Nanobody substitutions against a Sphingobacterium spermine/spermidine acetyltransferase

The target is a spermine/spermidine acetyltransferase from Sphingobacterium, and the binder is a nanobody (VHH).

Target sequence: MIPIVYRRAMESDLTFLLDLLLKTMTQHLIAAALPTTRDSHLQRIKYKFEHAAIIEYNHIPIGLLKTEKGRAHIELIQIQIDPRYQGKGLGKKILKDLINEAIYEGKSISLHVLKTNKAQKLYFSLGFEIIGEDEHSYHMKYSNKDKILKNRSAL

Starting nanobody: EVQLVESGGGLVQPGRSLTLSCAASGFIFSDLNSGWYRQAPGKQRELVAAIQGDDITYADSVKGRFTISRDNAKNSIYLQMNSLRPEDTALYYCAAEDFPRFKLYWGQGTQVTVSS

The two are predicted to dock like this:
């Protein structure tokens, strides 16, 4: 059992979040020819910041979860976990929590992932499918249609 | 389809001013990280100014001389360039980053030449 808690991100978290993006995304962004300066990462952090949650493990900030939730759809904008806490289970648990919420509410989930990012394998294992592709990224979606037919009580 | 169209470049004397414009279609500037880059001959493309929401960033070399702004009604960004110097001579590009989709859009560029 992993004691994960989510809290709203605040301006005081910006230094942690900047370090987190530098550690987790720089190599992939370079491969996609996207800017990797600190100002570029800060702009990415501030993008829809009101939707940002800090992932805490034992009261220690370890990651970022940023989602935009609509009536029928959840967009997973960002999920990053500090490399020191990457390992078996945390990313999967966070995504399963999001999937369970989507199932309960009858929503789909979509995301974009850079082709160099190994997180694709985790998304596939959880039932996300590729629905689109650009030069450097995949558009992936967790479709709730089959699971809606079995309803929230069974699946 | 996404398009960025720059205008306003030209040949000017040192100390004069120019205003660059960039109009976007296929997305809304206020939703994205946007700005101006420039590339001088033989040099790498560099950031000049960026705007996202109320946050504005300038390269040190242009602070106090250049001003970026956004007009949401016209879906456009602008670069007011005052006190131009010969070293400002470059091809200026409008750019916008759609971060969730990992896309960086570029305009075709507009040439600014500052020559005495």
């Amino acid at each position: 059992m992993i004691p994960i808690v989510y809290r709203r991100a605040m301006e005081s978290d910006l230094t942690f979040l900047l370090d987190l993006l530098l550690k987790t995304m720089t190599q992939h962004l370079i491969a996609a020819a996207l800017p990797t300066t600190r100002d570029s990462h800060l702009q990415r952090i501030k993008y829809k910041f009101e939707h940002a949650a800090i992932i805490e493990y034992n009261h220690i900030p370890i990651g970022l979860l940023k989602t935009e939730k609509g009536r029928a759809h959840i967009e997973l904008i960002q999920i990053q976990i500090d490399p020191r806490y990457q390992g078996k289970g945390l990313g999967k648990k966070i995504l399963k929590d999001l999937i369970n919420e989507a199932i309960y509410e009858g929503k789909s989930i979509s995301l974009h992932v850079l082709k160099t990012n190994k997180a694709q394998k985790l998304y596939f294992s959880l039932g996300f499918e590729i629905i689109g592709e650009d030069e450097h990224s995949y558009h992936m979606k967790y479709s709730n249609k089959d699971k809606i037919l079995k309803n929230r009580s069974a699946l | 389809e996404v398009q960025l169209v720059e205008s306003g470049g030209g040949l000017v004397q040192p100390g004069r001013s120019l205003t660059l414009s960039c109009a976007a279609s296929g997305f809304i500037f206020s939703d994205l990280n946007s700005g101006w880059y420039r590339q001088a001959p033989g040099k790498q493309r560099e950031l000049v100014a960026a705007i996202q929401g109320d946050d504005i960033t300038y390269a040190d070399s242009v602070k106090g001389r250049f001003t970026i702004s956004r007009d949401n009604a016209k879906n456009s960004i602008y670069l007011q360039m005052n006190s131009l110097r010969p070293e400002d001579t470059a091809l200026y590009y409008c750019a916008a980053e759609d971060f969730p989709r990992f896309k960086l859009y570029w305009g075709q560029g507009t040439q600014v030449t500052v020559s005495s």

Numbering runs sequentially along each chain and follows no antibody scheme. The site on the target includes a polar helix bearing Asp39, Ser40, Gln43, Arg44 and Lys46, followed by a loop with Tyr47 and Lys48. Met25, Leu29, Leu34 and Pro35 offer nonpolar surface, and strands contribute Glu68, Glu75, Ile77, His112, Val113, Leu114, Asp134 and Ser137. All structures and outcomes here come from computation, with nothing measured experimentally.

In the starting nanobody, the first baseline, Asn33 of CDR1 and Gln52 and Asp55 of CDR2 meet the polar helix. CDR3 supplies the remaining contacts through Glu97 and the stretch from Phe99 to Leu104.

Round 1. T57Q/E97Y/F99Q is predicted to destabilize the complex severely. In the baseline, Glu97 forms a salt bridge with target Arg44, Phe99 lies against target Arg44 and Gln78, and Thr57 of CDR2 only grazes the helix. The variant cannot be placed reliably, so its contacts are unknown. Removing both a negative charge and an aromatic ring from beside that arginine is a plausible cause, though no single substitution can be blamed.

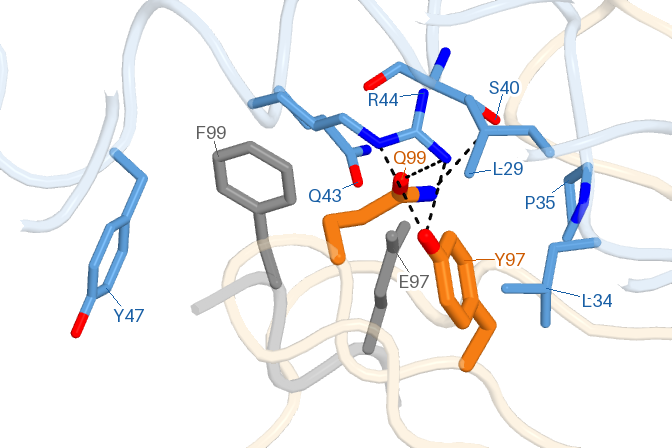
F99Q and E97Y, with old side chains gray, new ones orange, and target residues including Pro35, Gln43, Arg44 and Tyr47 blue. The close-ups each come from a single predicted structure, whose polar contacts are dashed; only those that persist from model to model count as bonds in the text.

Round 2. N33R/K103L leaves the modelled interaction essentially unchanged, and the baseline stays. Arg33 keeps the asparagine's contact with target Gln43 and adds a salt bridge to target Asp39. Leu103 still touches target Asp134 but cannot pair with its charge as lysine does. Elsewhere, binder Asp31 and Leu32 reach target Tyr47, the Arg101 backbone hydrogen-bonds to target Ser137, and Pro100 leaves target Ile77. The gained and lost salt bridges may roughly cancel.

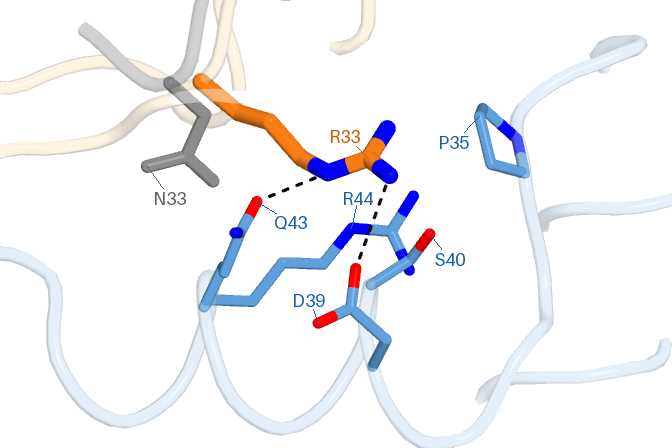
N33R beside target Asp39, Ser40, Gln43 and Arg44.

Round 3. With E97D/R101Y/L104F, the modelled interaction gets much weaker. Aspartate keeps the charge that pairs with target Arg44 but has less reach. Aromatic rings replace Arg101, which rests on target His112, and Leu104, which covers target Leu34 and Pro35. No dependable binding geometry emerges to show whether reach, charge or shape is responsible.

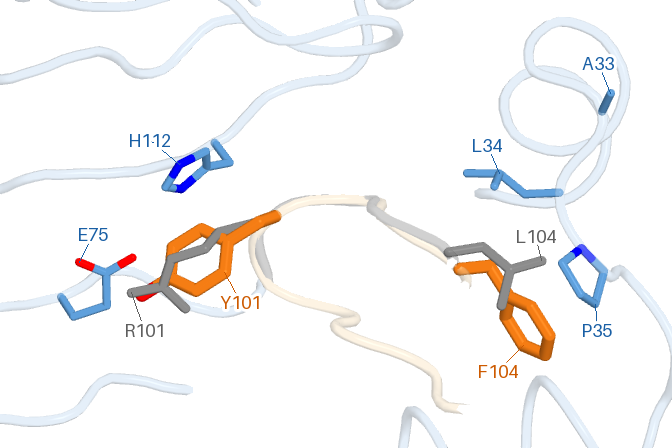
R101Y and L104F with target Leu34, Pro35, Glu75 and His112.

Round 4. P100W/L104I makes the modelled interaction far weaker. Baseline Pro100 sits against target Tyr47 and Ile77, and Leu104 against target Leu34 and Pro35. Both replacements are hydrophobic, but a broad indole or a branch next to the backbone could alter how CDR3 fits. This remains a guess, since the variant's position on the target is uncertain.

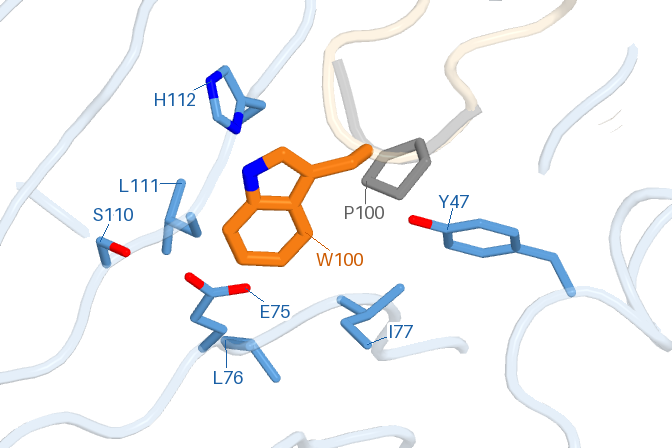
P100W among target Tyr47, Glu75, Ile77 and His112.

Round 5. N33R/Q52D is predicted to destabilize the complex. Both original residues touch target Gln43, and Gln52 also hydrogen-bonds to its backbone. The variant yields no trustworthy contacts. Because Arg33 is tolerated in round 2, suspicion falls on Asp52, whose shorter, charged side chain cannot donate a hydrogen bond as the glutamine amide can.

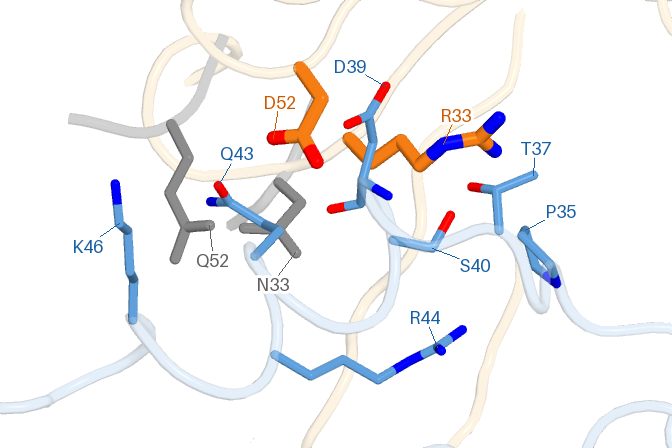
N33R and Q52D near target Asp39, Gln43, Arg44 and Lys46.

Round 6. For F99Q/R101L, the prediction is a strongly destabilized complex. The binder gives up the ring lying on target Arg44 and Gln78 and the arginine lying on target His112, and no longer settles into a clear orientation. F99Q also appears in round 1, which hints that the ring matters, but neither round tests it alone.

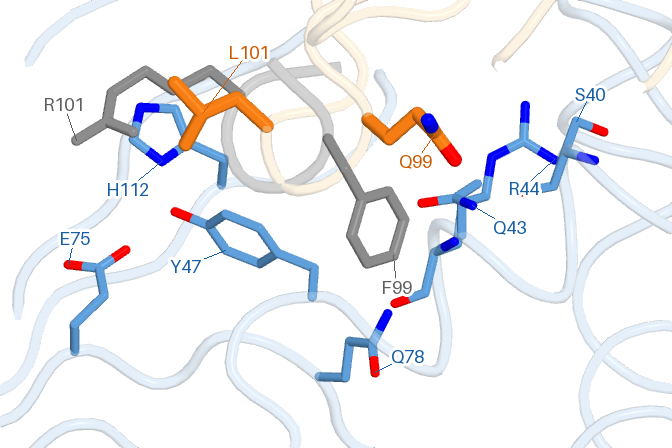
F99Q and R101L with target Arg44, Tyr47, Gln78 and His112.

Round 7. P100I/R101L/F102S sharply weakens the modelled interaction. Baseline Phe102 nestles among target Met25, Leu29, Leu34, His112, Val113, Leu114 and Ser137. A small, polar serine would probably leave this largely hydrophobic pocket unfilled. However, the two preceding binder residues change too, and the model is too uncertain to separate their effects.

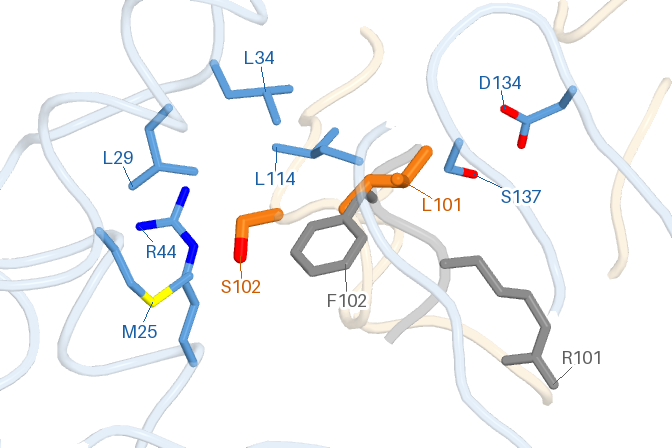
F102S and R101L with target Met25, Leu29, Leu34, Leu114 and Ser137.

Round 8. E97R/P100K/F102L is predicted to destabilize the complex greatly. Arg97 puts a positive charge where glutamate pairs with target Arg44, Lys100 replaces the proline beside target Tyr47 and Ile77, and Leu102 offers the pocket less surface than a ring. Repulsion and poorer filling are reasonable explanations, but there is no reliable bound structure to confirm either.

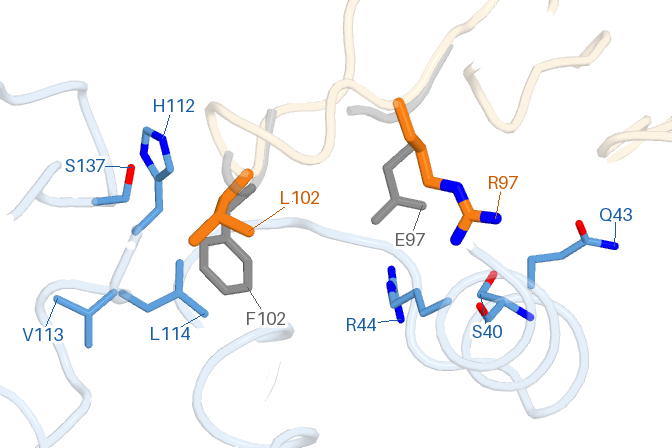
F102L and E97R, with the variant overlaid on the baseline pose, near target Arg44, His112 and Leu114.

Round 9. With N33R/F102Y, the modelled interaction gets stronger, and this variant becomes the baseline. Arg33 again bridges to target Asp39 while touching target Gln43, and Tyr102 meets the same pocket residues as phenylalanine. Binder Thr57 gains a hydrogen bond to target Asp39. As in round 2, Leu32 reaches target Tyr47, the Arg101 backbone bonds to target Ser137, and Pro100 loses target Ile77. Arg33 may pay off here because Lys103 is retained, or the tyrosine may add something of its own.

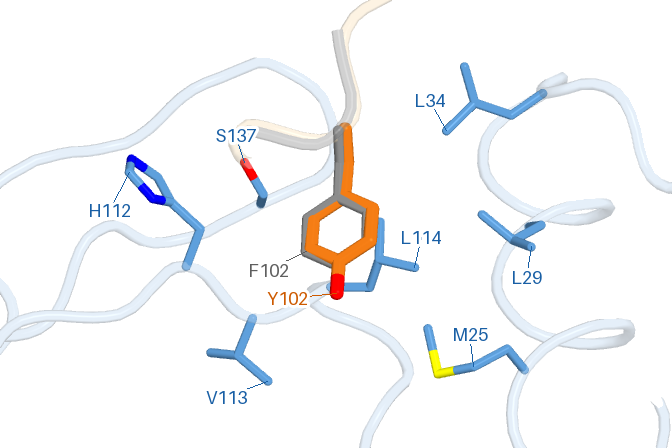
F102Y surrounded by target Met25, Leu29, Leu34, His112 and Leu114.

Round 10. I28A/L32Y/P100R is predicted to stabilize the complex, and all three substitutions carry forward. Where Pro100 only rests on target Tyr47, Arg100 also hydrogen-bonds to it, touches target Ile77, forms a salt bridge with target Glu68 and makes a backbone hydrogen bond with target His112. These gains plausibly outweigh the nearby positive charge of target Lys48. In CDR1, position 28 has no lasting contact before or after, and Tyr32 loses the leucine's contact with target Tyr47, though indirect benefits are possible. Binder Thr57, Glu97 and Phe99 gain packing against target Asp39, Pro35 and Gln43 respectively, while Phe99 leaves target Gln78 and Tyr102 leaves target Val113.

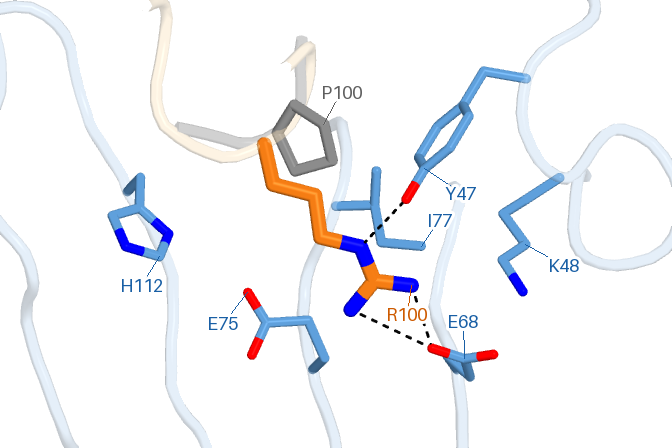
P100R with target Tyr47, Lys48, Glu68, Ile77 and His112.

Round 11. Q52F/Y102P weakens the modelled interaction. Phe52 lies against target Gln43 and Tyr47 but forfeits the glutamine's hydrogen bonds to Gln43. Pro102 retains target Leu34 and Leu114 while losing Met25, Leu29 and His112. A new salt bridge between binder Arg101 and target Asp134 apparently does not make up for the lost bonds and emptier pocket.

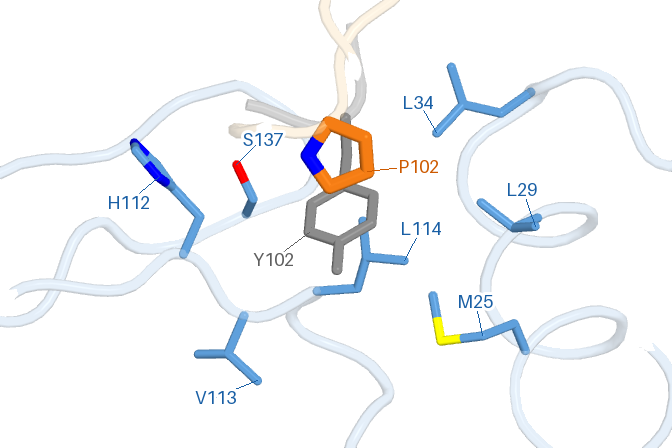
Y102P among target Met25, Leu29, Leu34, His112 and Leu114.

Round 12. Q52Y/R101H is predicted to destabilize the complex. Tyr52 touches target Gln43 and Tyr47 without the glutamine's hydrogen bonds. His101 stays against target His112, but the backbone bond to target Ser137 disappears, while binder Arg100 picks up target Glu75. Together with round 11, this suggests that aromatic packing at position 52 is a poor exchange for hydrogen bonding, although each round includes another substitution.

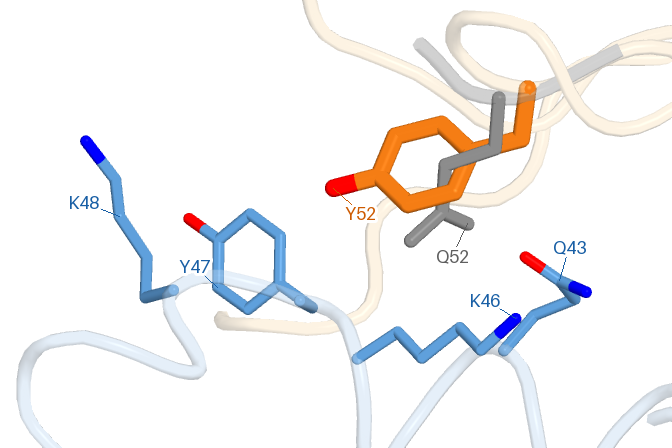
Q52Y beside target Gln43, Lys46, Tyr47 and Lys48.

Round 13. Under R33K/Q52D/E97R, the modelled interaction gets far weaker. Lys33 keeps a positive charge for target Asp39, but Asp52 lacks the amide that bonds to target Gln43, and Arg97 reverses the charge facing target Arg44. The new contacts cannot be established. Q52D and E97R each appear in an earlier weakened variant, making them the likelier causes.

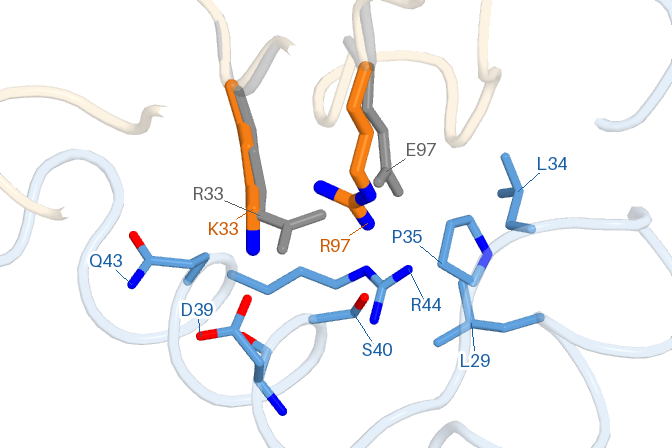
E97R and R33K, with the variant superimposed on the baseline pose, near target Pro35, Asp39, Gln43 and Arg44.

Round 14. F99W/Y102L/L104S is expected to destabilize the complex heavily. It enlarges the ring lying along target Gln43, Arg44 and Tyr47, removes the ring from the hydrophobic pocket, and puts a small polar residue where leucine covers target Pro35. Much of the CDR3 packing is probably disturbed at once, though the binding mode is unresolved.

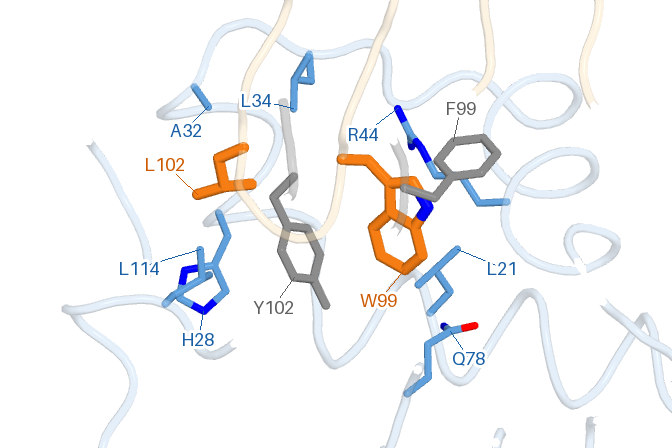
Y102L and F99W with target Leu34, Arg44, Gln78 and Leu114.

Round 15. T57R/R100F/Y102M gives a much weaker modelled interaction. Thr57, a hydrogen-bond partner of target Asp39, becomes far bulkier, Phe100 cannot form the arginine's salt bridge with target Glu68, and flexible methionine replaces the ring in the pocket. Any of these could contribute, and the nanobody finds no convincing placement that would distinguish them.

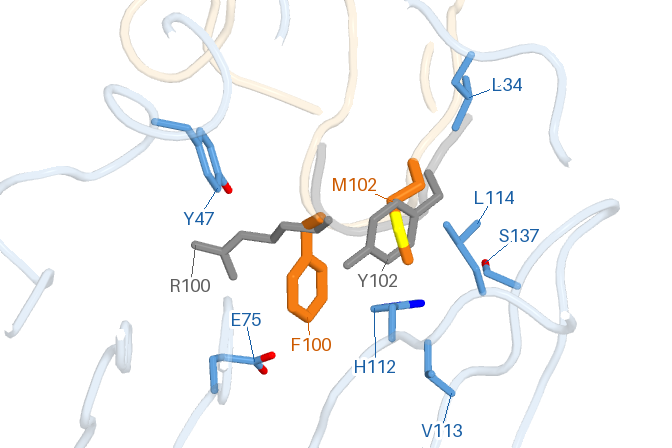
Y102M and R100F with target Leu34, Tyr47, Glu75, His112 and Leu114.

Round 16. Y102K/K103P is predicted to destabilize the complex by a wide margin. Lys102 would bring a charge among target Met25, Leu29, Leu34 and Leu114, where burial is likely to be costly. Lys103 only brushes target Leu34 and Asp134 in this baseline, but proline there could distort the loop. The variant's geometry is too doubtful to check either idea.

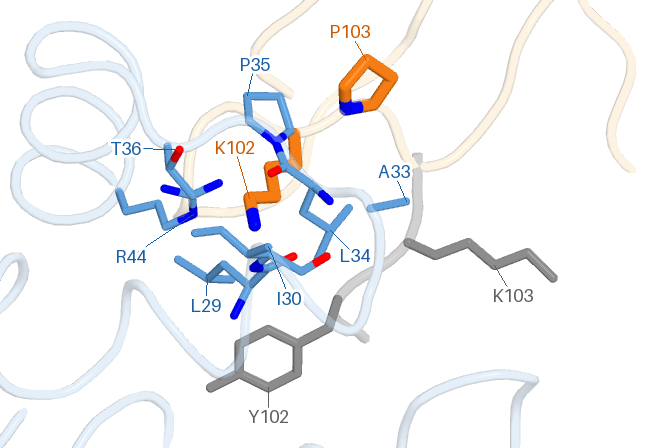
Y102K and K103P, with the variant placed onto the baseline pose, near target Leu29, Leu34, Pro35 and Arg44.

Round 17. F29L/L104M strengthens the modelled interaction, and both substitutions enter the baseline. Met104 rests on target Pro35 just as leucine does, and binder position 29 in CDR1 makes no persistent contact with either side chain. Binder Arg33 gains a hydrogen bond to target Ser40. A subtle loop adjustment is possible, but contacts at the substituted positions do not explain the gain.

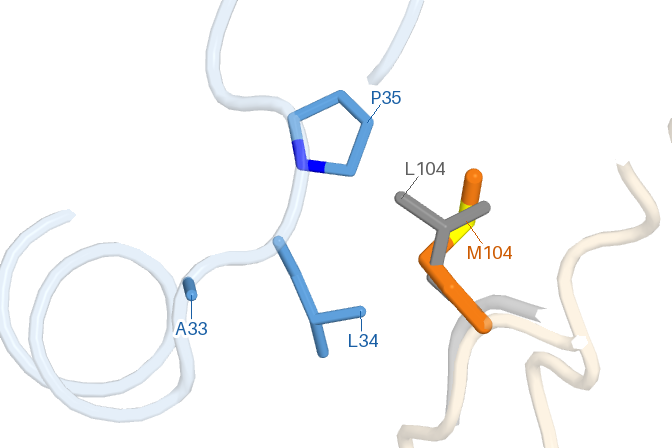
L104M beside target Ala33, Leu34 and Pro35.

Round 18. With R33G/Q52G, the modelled interaction gets much weaker. Both glycines merely skim target Gln43, so the salt bridge to target Asp39 and the hydrogen bonds to target Ser40 and Gln43 vanish. Binder Asp55 also loses its bond to target Gln43, and Glu97 shifts from target Pro35 to Leu34. The polar network along the helix therefore appears to be a major support of the interface.

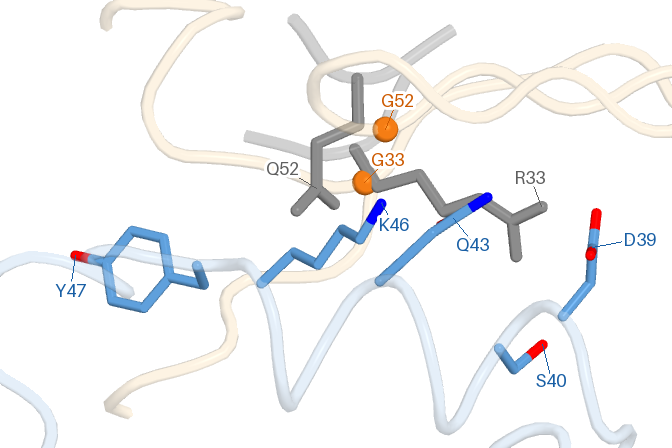
R33G and Q52G with target Asp39, Ser40, Gln43 and Lys46.

The best design overall is the baseline from round 17, which carries I28A/F29L/L32Y/N33R/P100R/F102Y/L104M. Its modelled interaction is far stronger than that of the starting nanobody, and its interface is predicted with confidence.

Final nanobody: EVQLVESGGGLVQPGRSLTLSCAASGFALSDYRSGWYRQAPGKQRELVAAIQGDDITYADSVKGRFTISRDNAKNSIYLQMNSLRPEDTALYYCAAEDFRRYKMYWGQGTQVTVSS

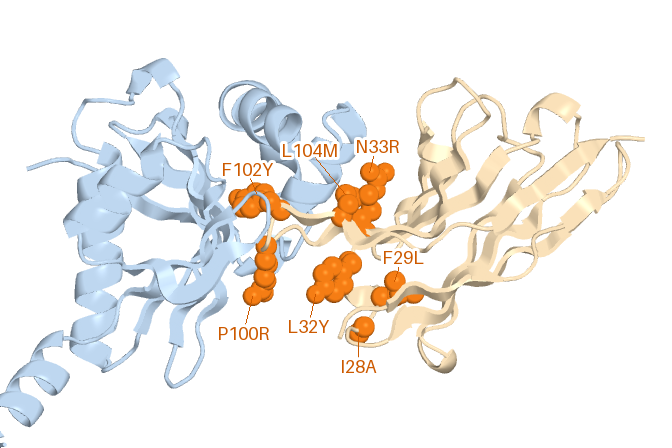
The whole final complex, with the target pale blue, the binder pale orange and side chains that differ from the start as orange spheres.

Along the target's polar helix, the predictions favor complementary charges and hydrogen bonds: binder Arg33 and Thr57 for target Asp39, Gln52 for target Gln43, Asp55 for target Lys46, and Glu97 for target Arg44, with the Phe99 ring alongside. In the rest of CDR3, they favor Arg100 reaching target Glu68 and Tyr47, Arg101 against target His112, and tyrosine or phenylalanine at 102 filling the hydrophobic pocket. Lys103 complements target Asp134, and methionine or leucine at 104 suits target Pro35.

Because substitutions always come in groups here, preferences at single positions are inferences. With that limit, the predictions argue against stripping the side chains from binder positions 33 and 52, placing aspartate or an aromatic ring at 52, reversing the charge at 97, replacing the phenylalanine at 99, or putting a nonaromatic residue at 102.